An arginine in a surface loop marks one edge of the binding site on NTF2-related export protein, beside a helix that displays both hydrophobic and charged side chains. The binder is a 63-residue miniprotein. All structures and outcomes here are model predictions, and experiments might show otherwise.

Target sequence: MAQAQSPSSIEGDILVQLAYSAAKTFVTNYYTDLQAARTKLKDYYTPTAQVSWNGTNLTGGIADVEKLHTEMPPATYEVQCFDAQPLTPNGRGQCSILLVTNGYVKFGNEKDAPSRGFSETITLEPDTSTPPKFLISTQSTRFVF

Starting binder sequence: SDDDLVYMEPSPETDKNGNPVTRYLVKLDEDGEETVLASFVYNEDGELTAASKTKAYEEFFGN

In silico complex, binder last:
Amino acid sequence: MAQAQSPSSIEGDILVQLAYSAAKTFVTNYYTDLQAARTKLKDYYTPTAQVSWNGTNLTGGIADVEKLHTEMPPATYEVQCFDAQPLTPNGRGQCSILLVTNGYVKFGNEKDAPSRGFSETITLEPDTSTPPKFLISTQSTRFVF
Amino acid sequence: SDDDLVYMEPSPETDKNGNPVTRYLVKLDEDGEETVLASFVYNEDGELTAASKTKAYEEFFGN
């Protein structure tokens, strides 16, 4: 006879699945817009998001995030993998998400531009919508080579 | 499957404090059909008292 799970153990299992589902949607939308619709990117961030770009903390809030995206050259991203974990549950069946993405990016339009490795660590917070939109509350981006 | 939207939805039924009695994990397909994957029941103090997975949960996530 299988042992019955407690309500909180069942909730934990469900939050793992919810976190991966939400992260998959976020990764698809975020990297698509990062490549093709950068004017939308400000809407992916909480108003107080904290962003580190290749070791430099952006201290001007969302205005610096917008400047970063405006000044980036055209980019082609290839997300190789991501991992997602649920973080602190909010008691309403939702949670924050820790998201790590890894892959390659080419900057510029030249055919022979080298690929750079990238890694991003992102914390996502759900908003109050139904379904919730997950927004970046922290982001750290690193180019690995 | 990968195109389905998964999210938490409050029950329309509320307790005397205005809080939803139950919250559902639902799957919404492209045709607008909802399937309940799981449920969570809360008491009037906001404590989780019951949770369950449906057969659809196991089919959707248990591949």

Initially, binder L25, A38, F40, K53 and Y57 surround I14 on the target helix. Binder R23 lies against the loop arginine, R92, and Y7 against target P131 and P132. Each variant is built on, and compared with, the incumbent, the best design so far. Substitutions always refer to the binder.

## Variant 1

E33K leaves the ranking essentially unchanged. Neither glutamate nor lysine at this strand 3 position makes steady contact with the target, and the starting design remains the incumbent.

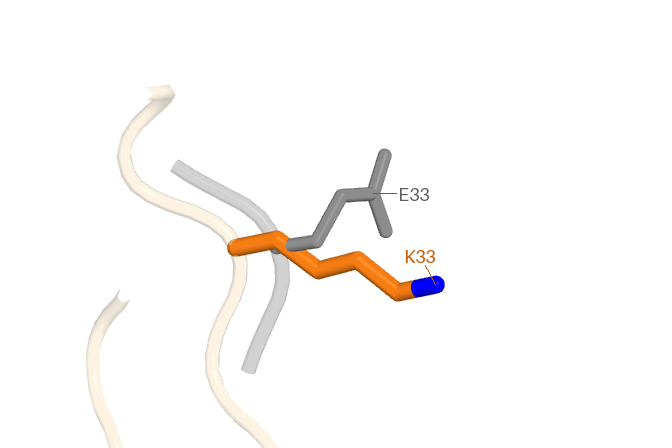
E33K, with no target residue close enough to draw; close-ups show old side chains in gray, new ones in orange and target residues in blue. Only one of the repeated predictions is pictured each time, with dashes for its possible hydrogen bonds; only those that persist from model to model count as bonds in the text.

## Variant 2

E34K is predicted to be advantageous and is carried forward. This neighboring position also lacks steady target contact before and after the charge reversal, so contacts do not explain the gain.

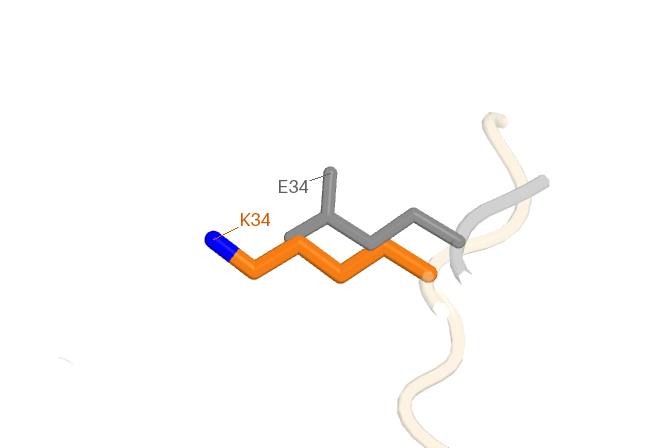
E34K, with no target residue near enough to show.

## Variant 3

With Y7F and L48F, the design ranks lower, and both are discarded. In the incumbent, Y7 on strand 1 rests against target T130, P131 and P132, while loop residue L48 meets target P7 and E11. The variant cannot be placed reliably on the target. Either the lost hydroxyl or the bulkier ring at 48 could be responsible.

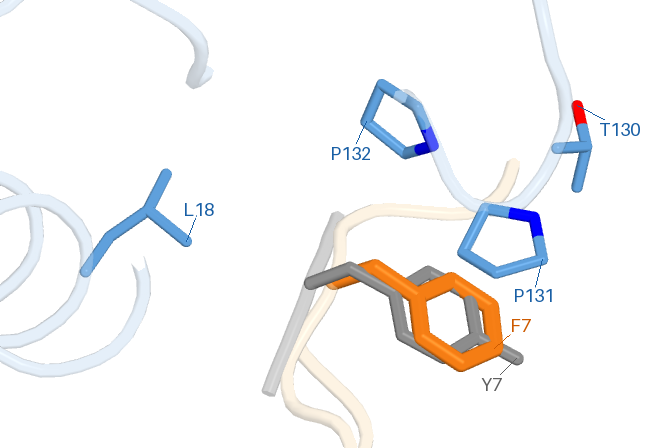
Y7F with target L18, T130, P131 and P132.

## Variant 4

R23Q is predicted to be tolerated, without displacing the incumbent. On strand 2, glutamine still lies against target R92 but lacks the arginine's hydrogen bond to its backbone. Elsewhere, binder Y42 gains a hydrogen bond to target E11, while K53 loses its salt bridge to target D13. Arginine appears dispensable here.

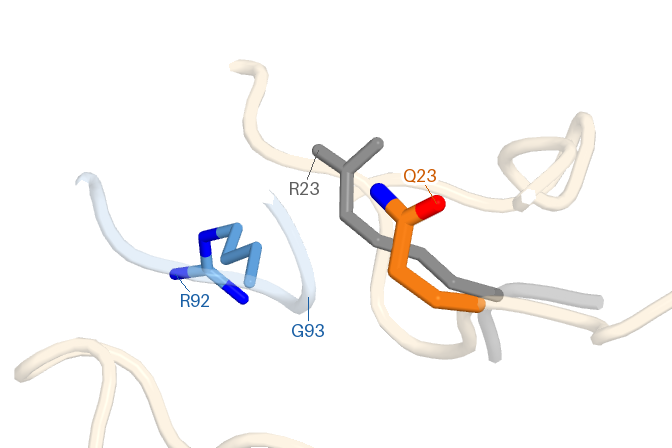
R23Q with target R92 and G93.

## Variant 5

Together, L25N, F40M and Y57S are predicted to boost binding, and all are adopted. N25 on strand 2 keeps target I14 but loses L18, M40 on strand 3 keeps E11 but loses I14, and S57 on the helix gives up steady contact. Meanwhile, the backbones of binder D4 and V6 hydrogen-bond to target S21, and Y42 to E11. These bonds may offset the reduced packing, but no single substitution can be credited.

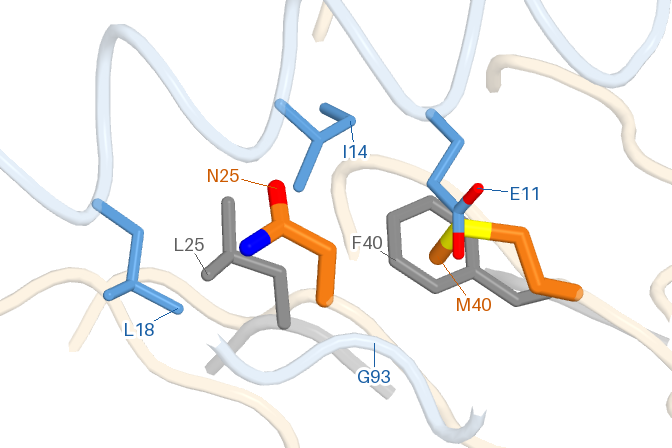
F40M and L25N with target E11, I14, L18 and G93.

## Variant 6

Predicted affinity holds steady with F61M, so the incumbent stays. Methionine on the binder helix preserves the phenylalanine's contact with target Q17 and also reaches I14, suggesting that either nonpolar side chain serves.

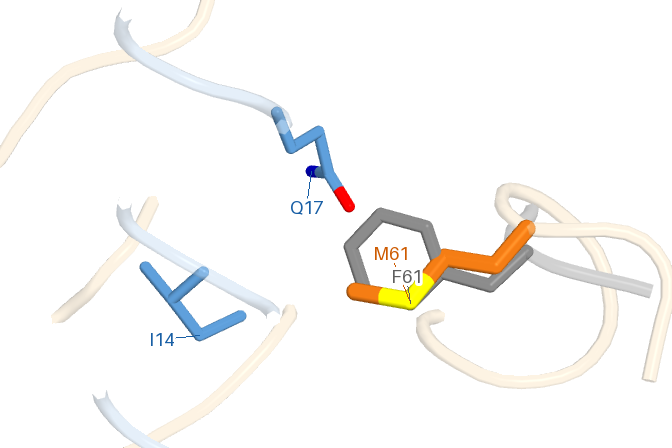
F61M with target I14 and Q17.

## Variant 7

S52R ranks about level with the incumbent and is not kept. Both residues at this strand 4 position only graze target I10. Binder P20 gains a backbone hydrogen bond to target R92 and M40 reaches I14, without evident benefit.

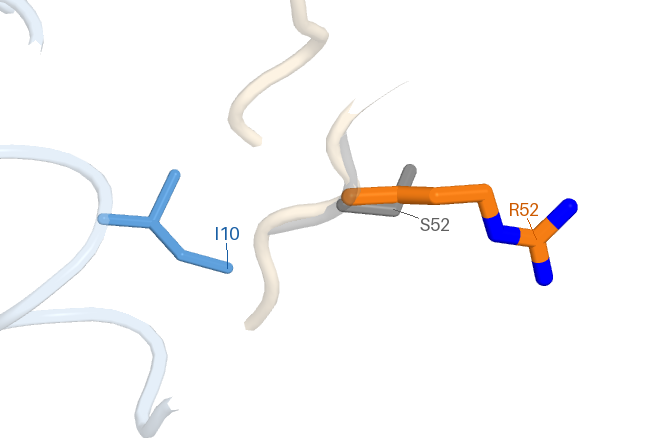
S52R with target I10.

## Variant 8

The combination E44M, L48E and K53R is predicted to be severely damaging and is dropped. Previously, loop residue E44 only brushed target R92, L48 lay against P7 and E11, and K53 on strand 4 hydrogen-bonded to Q5 and contacted I10. No dependable pose remains. Replacing leucine with a carboxylate beside target E11 could cause repulsion, although the other substitutions may contribute.

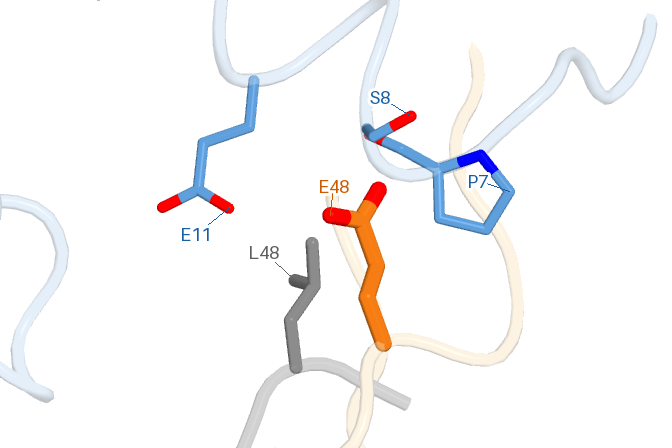
L48E with target P7, S8 and E11.

## Variant 9

D45Q has little effect on predicted binding, and the incumbent stands. This loop position scarcely reaches target R92 with either residue, so its charge seems unimportant. Binder D15 gains a salt bridge to R92, while D4 loses its backbone bond to target S21.

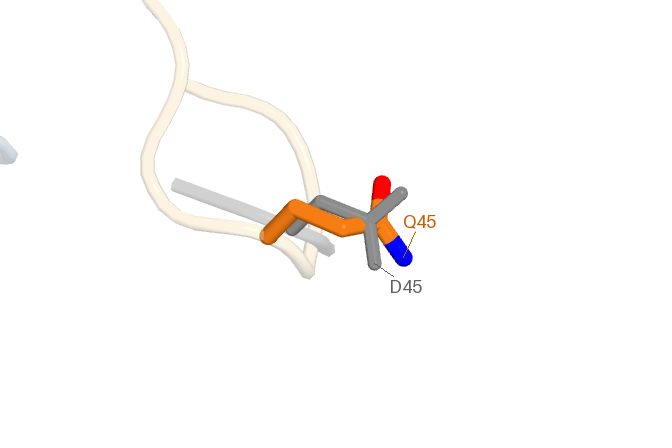
D45Q, with no target residue within drawing range.

## Variant 10

A design carrying D2T, D4H and A50I is predicted to bind more weakly and is set aside. In the N-terminal loop, T2 loses the contact with target K24, and H4 hydrogen-bonds to Q17 in place of the backbone bond to S21. On strand 4, where alanine only skimmed target P7, I50 presses against I10, E11 and I14 and bonds to E11 through its backbone. The binder shifts, perhaps to accommodate this bulk, so the added contacts need not mean a better fit.

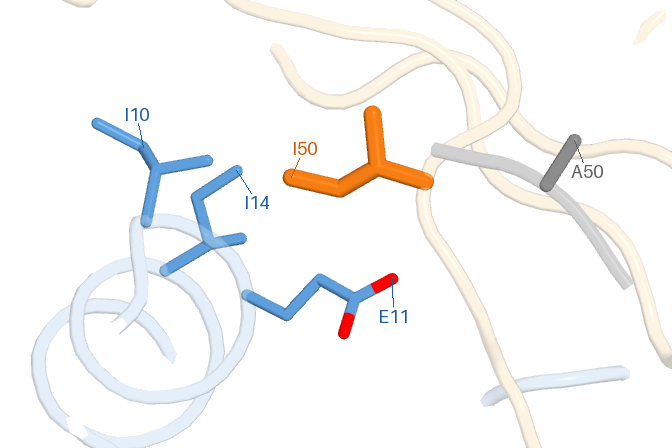
A50I with target I10, E11 and I14, the old binder overlaid on the new pose.

## Variant 11

Predicted affinity rises sharply with R23A and N25L, giving a new incumbent. Restored L25 covers target L18 as well as I14, a hydrophobic pair better suited to leucine than asparagine. A23 gives up the hydrogen bond and close packing at target R92, which instead gains a salt bridge from binder D15 and a hydrogen bond from the P20 backbone. The backbone bonds to target S21 disappear. Removing a bulky positive neighbor may help R92 settle, but the two substitutions are not tested separately.

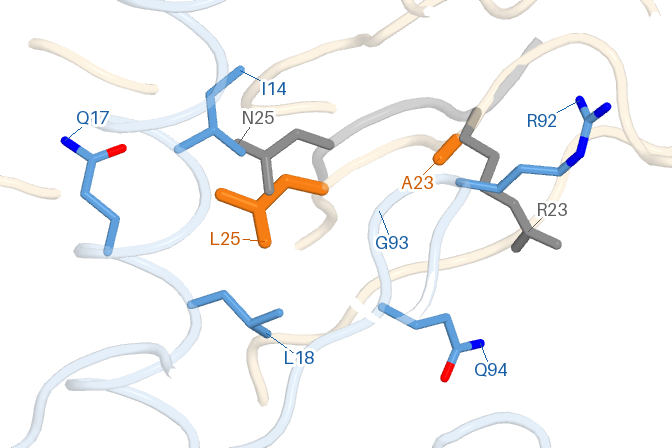
N25L and R23A with target I14, Q17, L18, R92, G93 and Q94.

## Variant 12

S57Y ranks higher and is retained. Serine hardly reached target Q17, whereas tyrosine lies against it and hydrogen-bonds to the backbone of D13. Its long ring and hydroxyl plausibly bridge the gap between the helices. With positions 25 and 57 both restored, only M40 survives from variant 5.

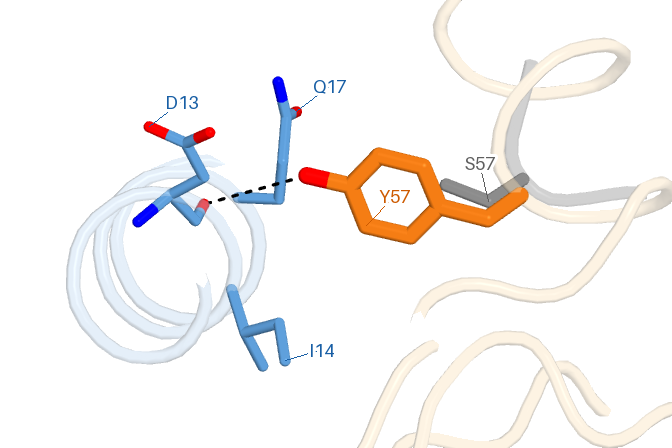
S57Y with target D13, I14 and Q17.

## Variant 13

Y42M with A51F is predicted to diminish binding greatly, and neither is kept. In the incumbent, Y42 on strand 3 hydrogen-bonds to target E11 and the G93 backbone while leaning on R92, and A51 on strand 4 fits against P7 and I10. The variant has no reliable pose. Methionine cannot replace the hydroxyl's bonds, and phenylalanine may overfill the alanine's space.

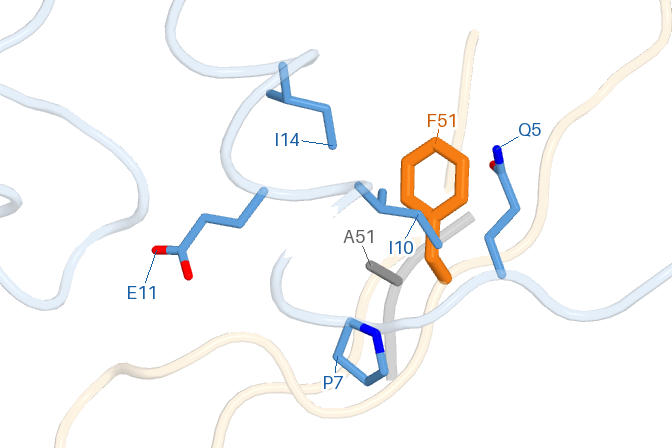
A51F with target Q5, P7, I10, E11 and I14.

## Variant 14

M40Y ranks far lower, so methionine stays. Tyrosine keeps the contacts with target E11 and I14 and extends to G93. However, binder D15 and P20 lose their bonds to target R92, and Y42 its bond to E11. Since the original phenylalanine allowed a pose here, the ring's added hydroxyl may be what crowds this polar network.

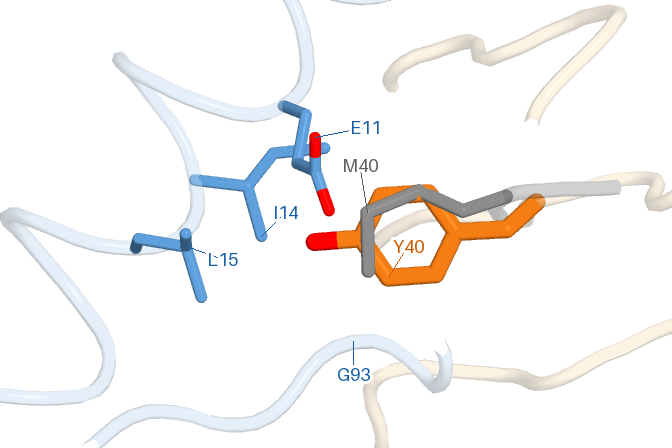
M40Y with target E11, I14, L15 and G93.

## Variant 15

Predicted affinity falls steeply with E9A, A23L and S39A, and the incumbent is unchanged. A9 on strand 1 loses a marginal contact with target T130, while position 39 on strand 3 still only grazes I14. L23 packs against target R92, which alanine merely brushed, and binder M8 loses contact with G93. Crowding at this loop is plausible, though the leucine's effect is not isolated.

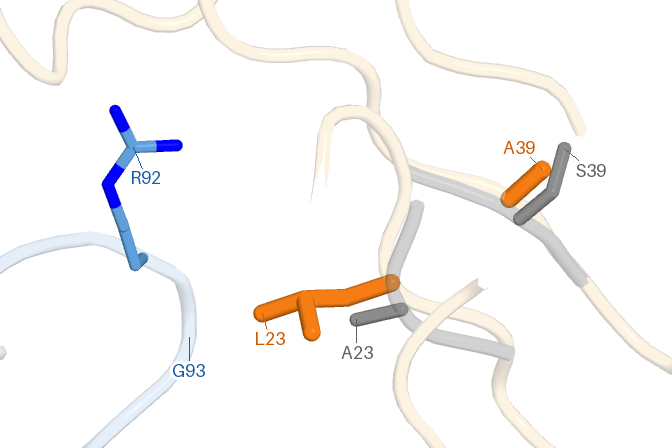
A23L and S39A with target R92 and G93.

## Variant 16

S52T is predicted to be neutral and is not adopted. Threonine, like serine, makes only glancing contact with target I10 and I14, consistent with this position's earlier tolerance of arginine.

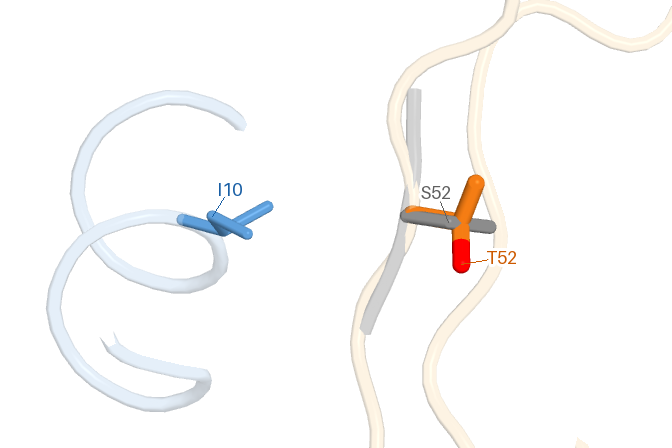
S52T with target I10.

## Variant 17

With Y42H, A51W and F61M, the design is predicted to bind much more weakly and is rejected. H42 retains the bond to target E11 and contact with R92, but loses the bond to G93. W51 keeps I10 but loses P7, M61 touches D13 as well as Q17, and the pose shifts. Because F61M alone was tolerated earlier, suspicion falls on positions 42 and 51, as in variant 13.

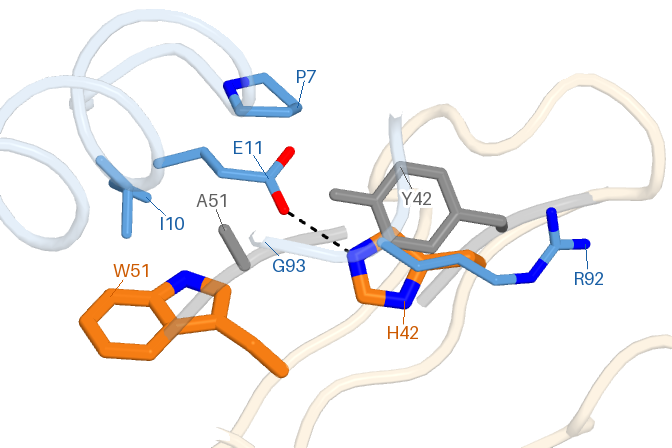
Y42H and A51W with target P7, I10, E11, R92 and G93.

## The final design and the target's preferences

Variant 12 is the best design overall. It differs from the start by R23A, E34K and F40M, ranks far higher, and has a confidently predicted interface.

Final binder sequence: SDDDLVYMEPSPETDKNGNPVTAYLVKLDEDGEKTVLASMVYNEDGELTAASKTKAYEEFFGN

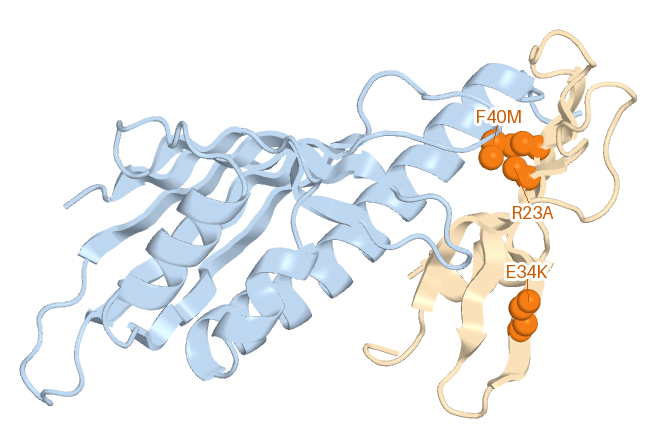
The final complex, with the target in pale blue, the binder in pale orange and side chains that differ from the start as orange spheres.

Along the target helix, the predictions favor nonpolar cover for I14 and L18 from binder M8, L25, A38 and M40, with L48 and a small A51 against target P7. Tyrosine at binder position 57 is preferred to serine for reaching target D13 and Q17. At the margins, binder K53 and D2 form salt bridges with target D13 and K24, and Y7 rests on the target's proline-containing loop.

Around target R92, the predictions favor room and polar partners: a small residue at binder position 23, the D15 carboxylate, the P20 and N43 backbones, and Y42 linking target E11 to G93. Binder positions 33, 45, 52 and 61 tolerate the alternatives tried, and the preference for K34 is unexplained.

The clearest substitution to avoid is tyrosine at 40. Bulky residues at 50 or 51, leucine at 23, and replacements of Y42 or L48 also appear unfavorable, although that evidence comes only from combined substitutions.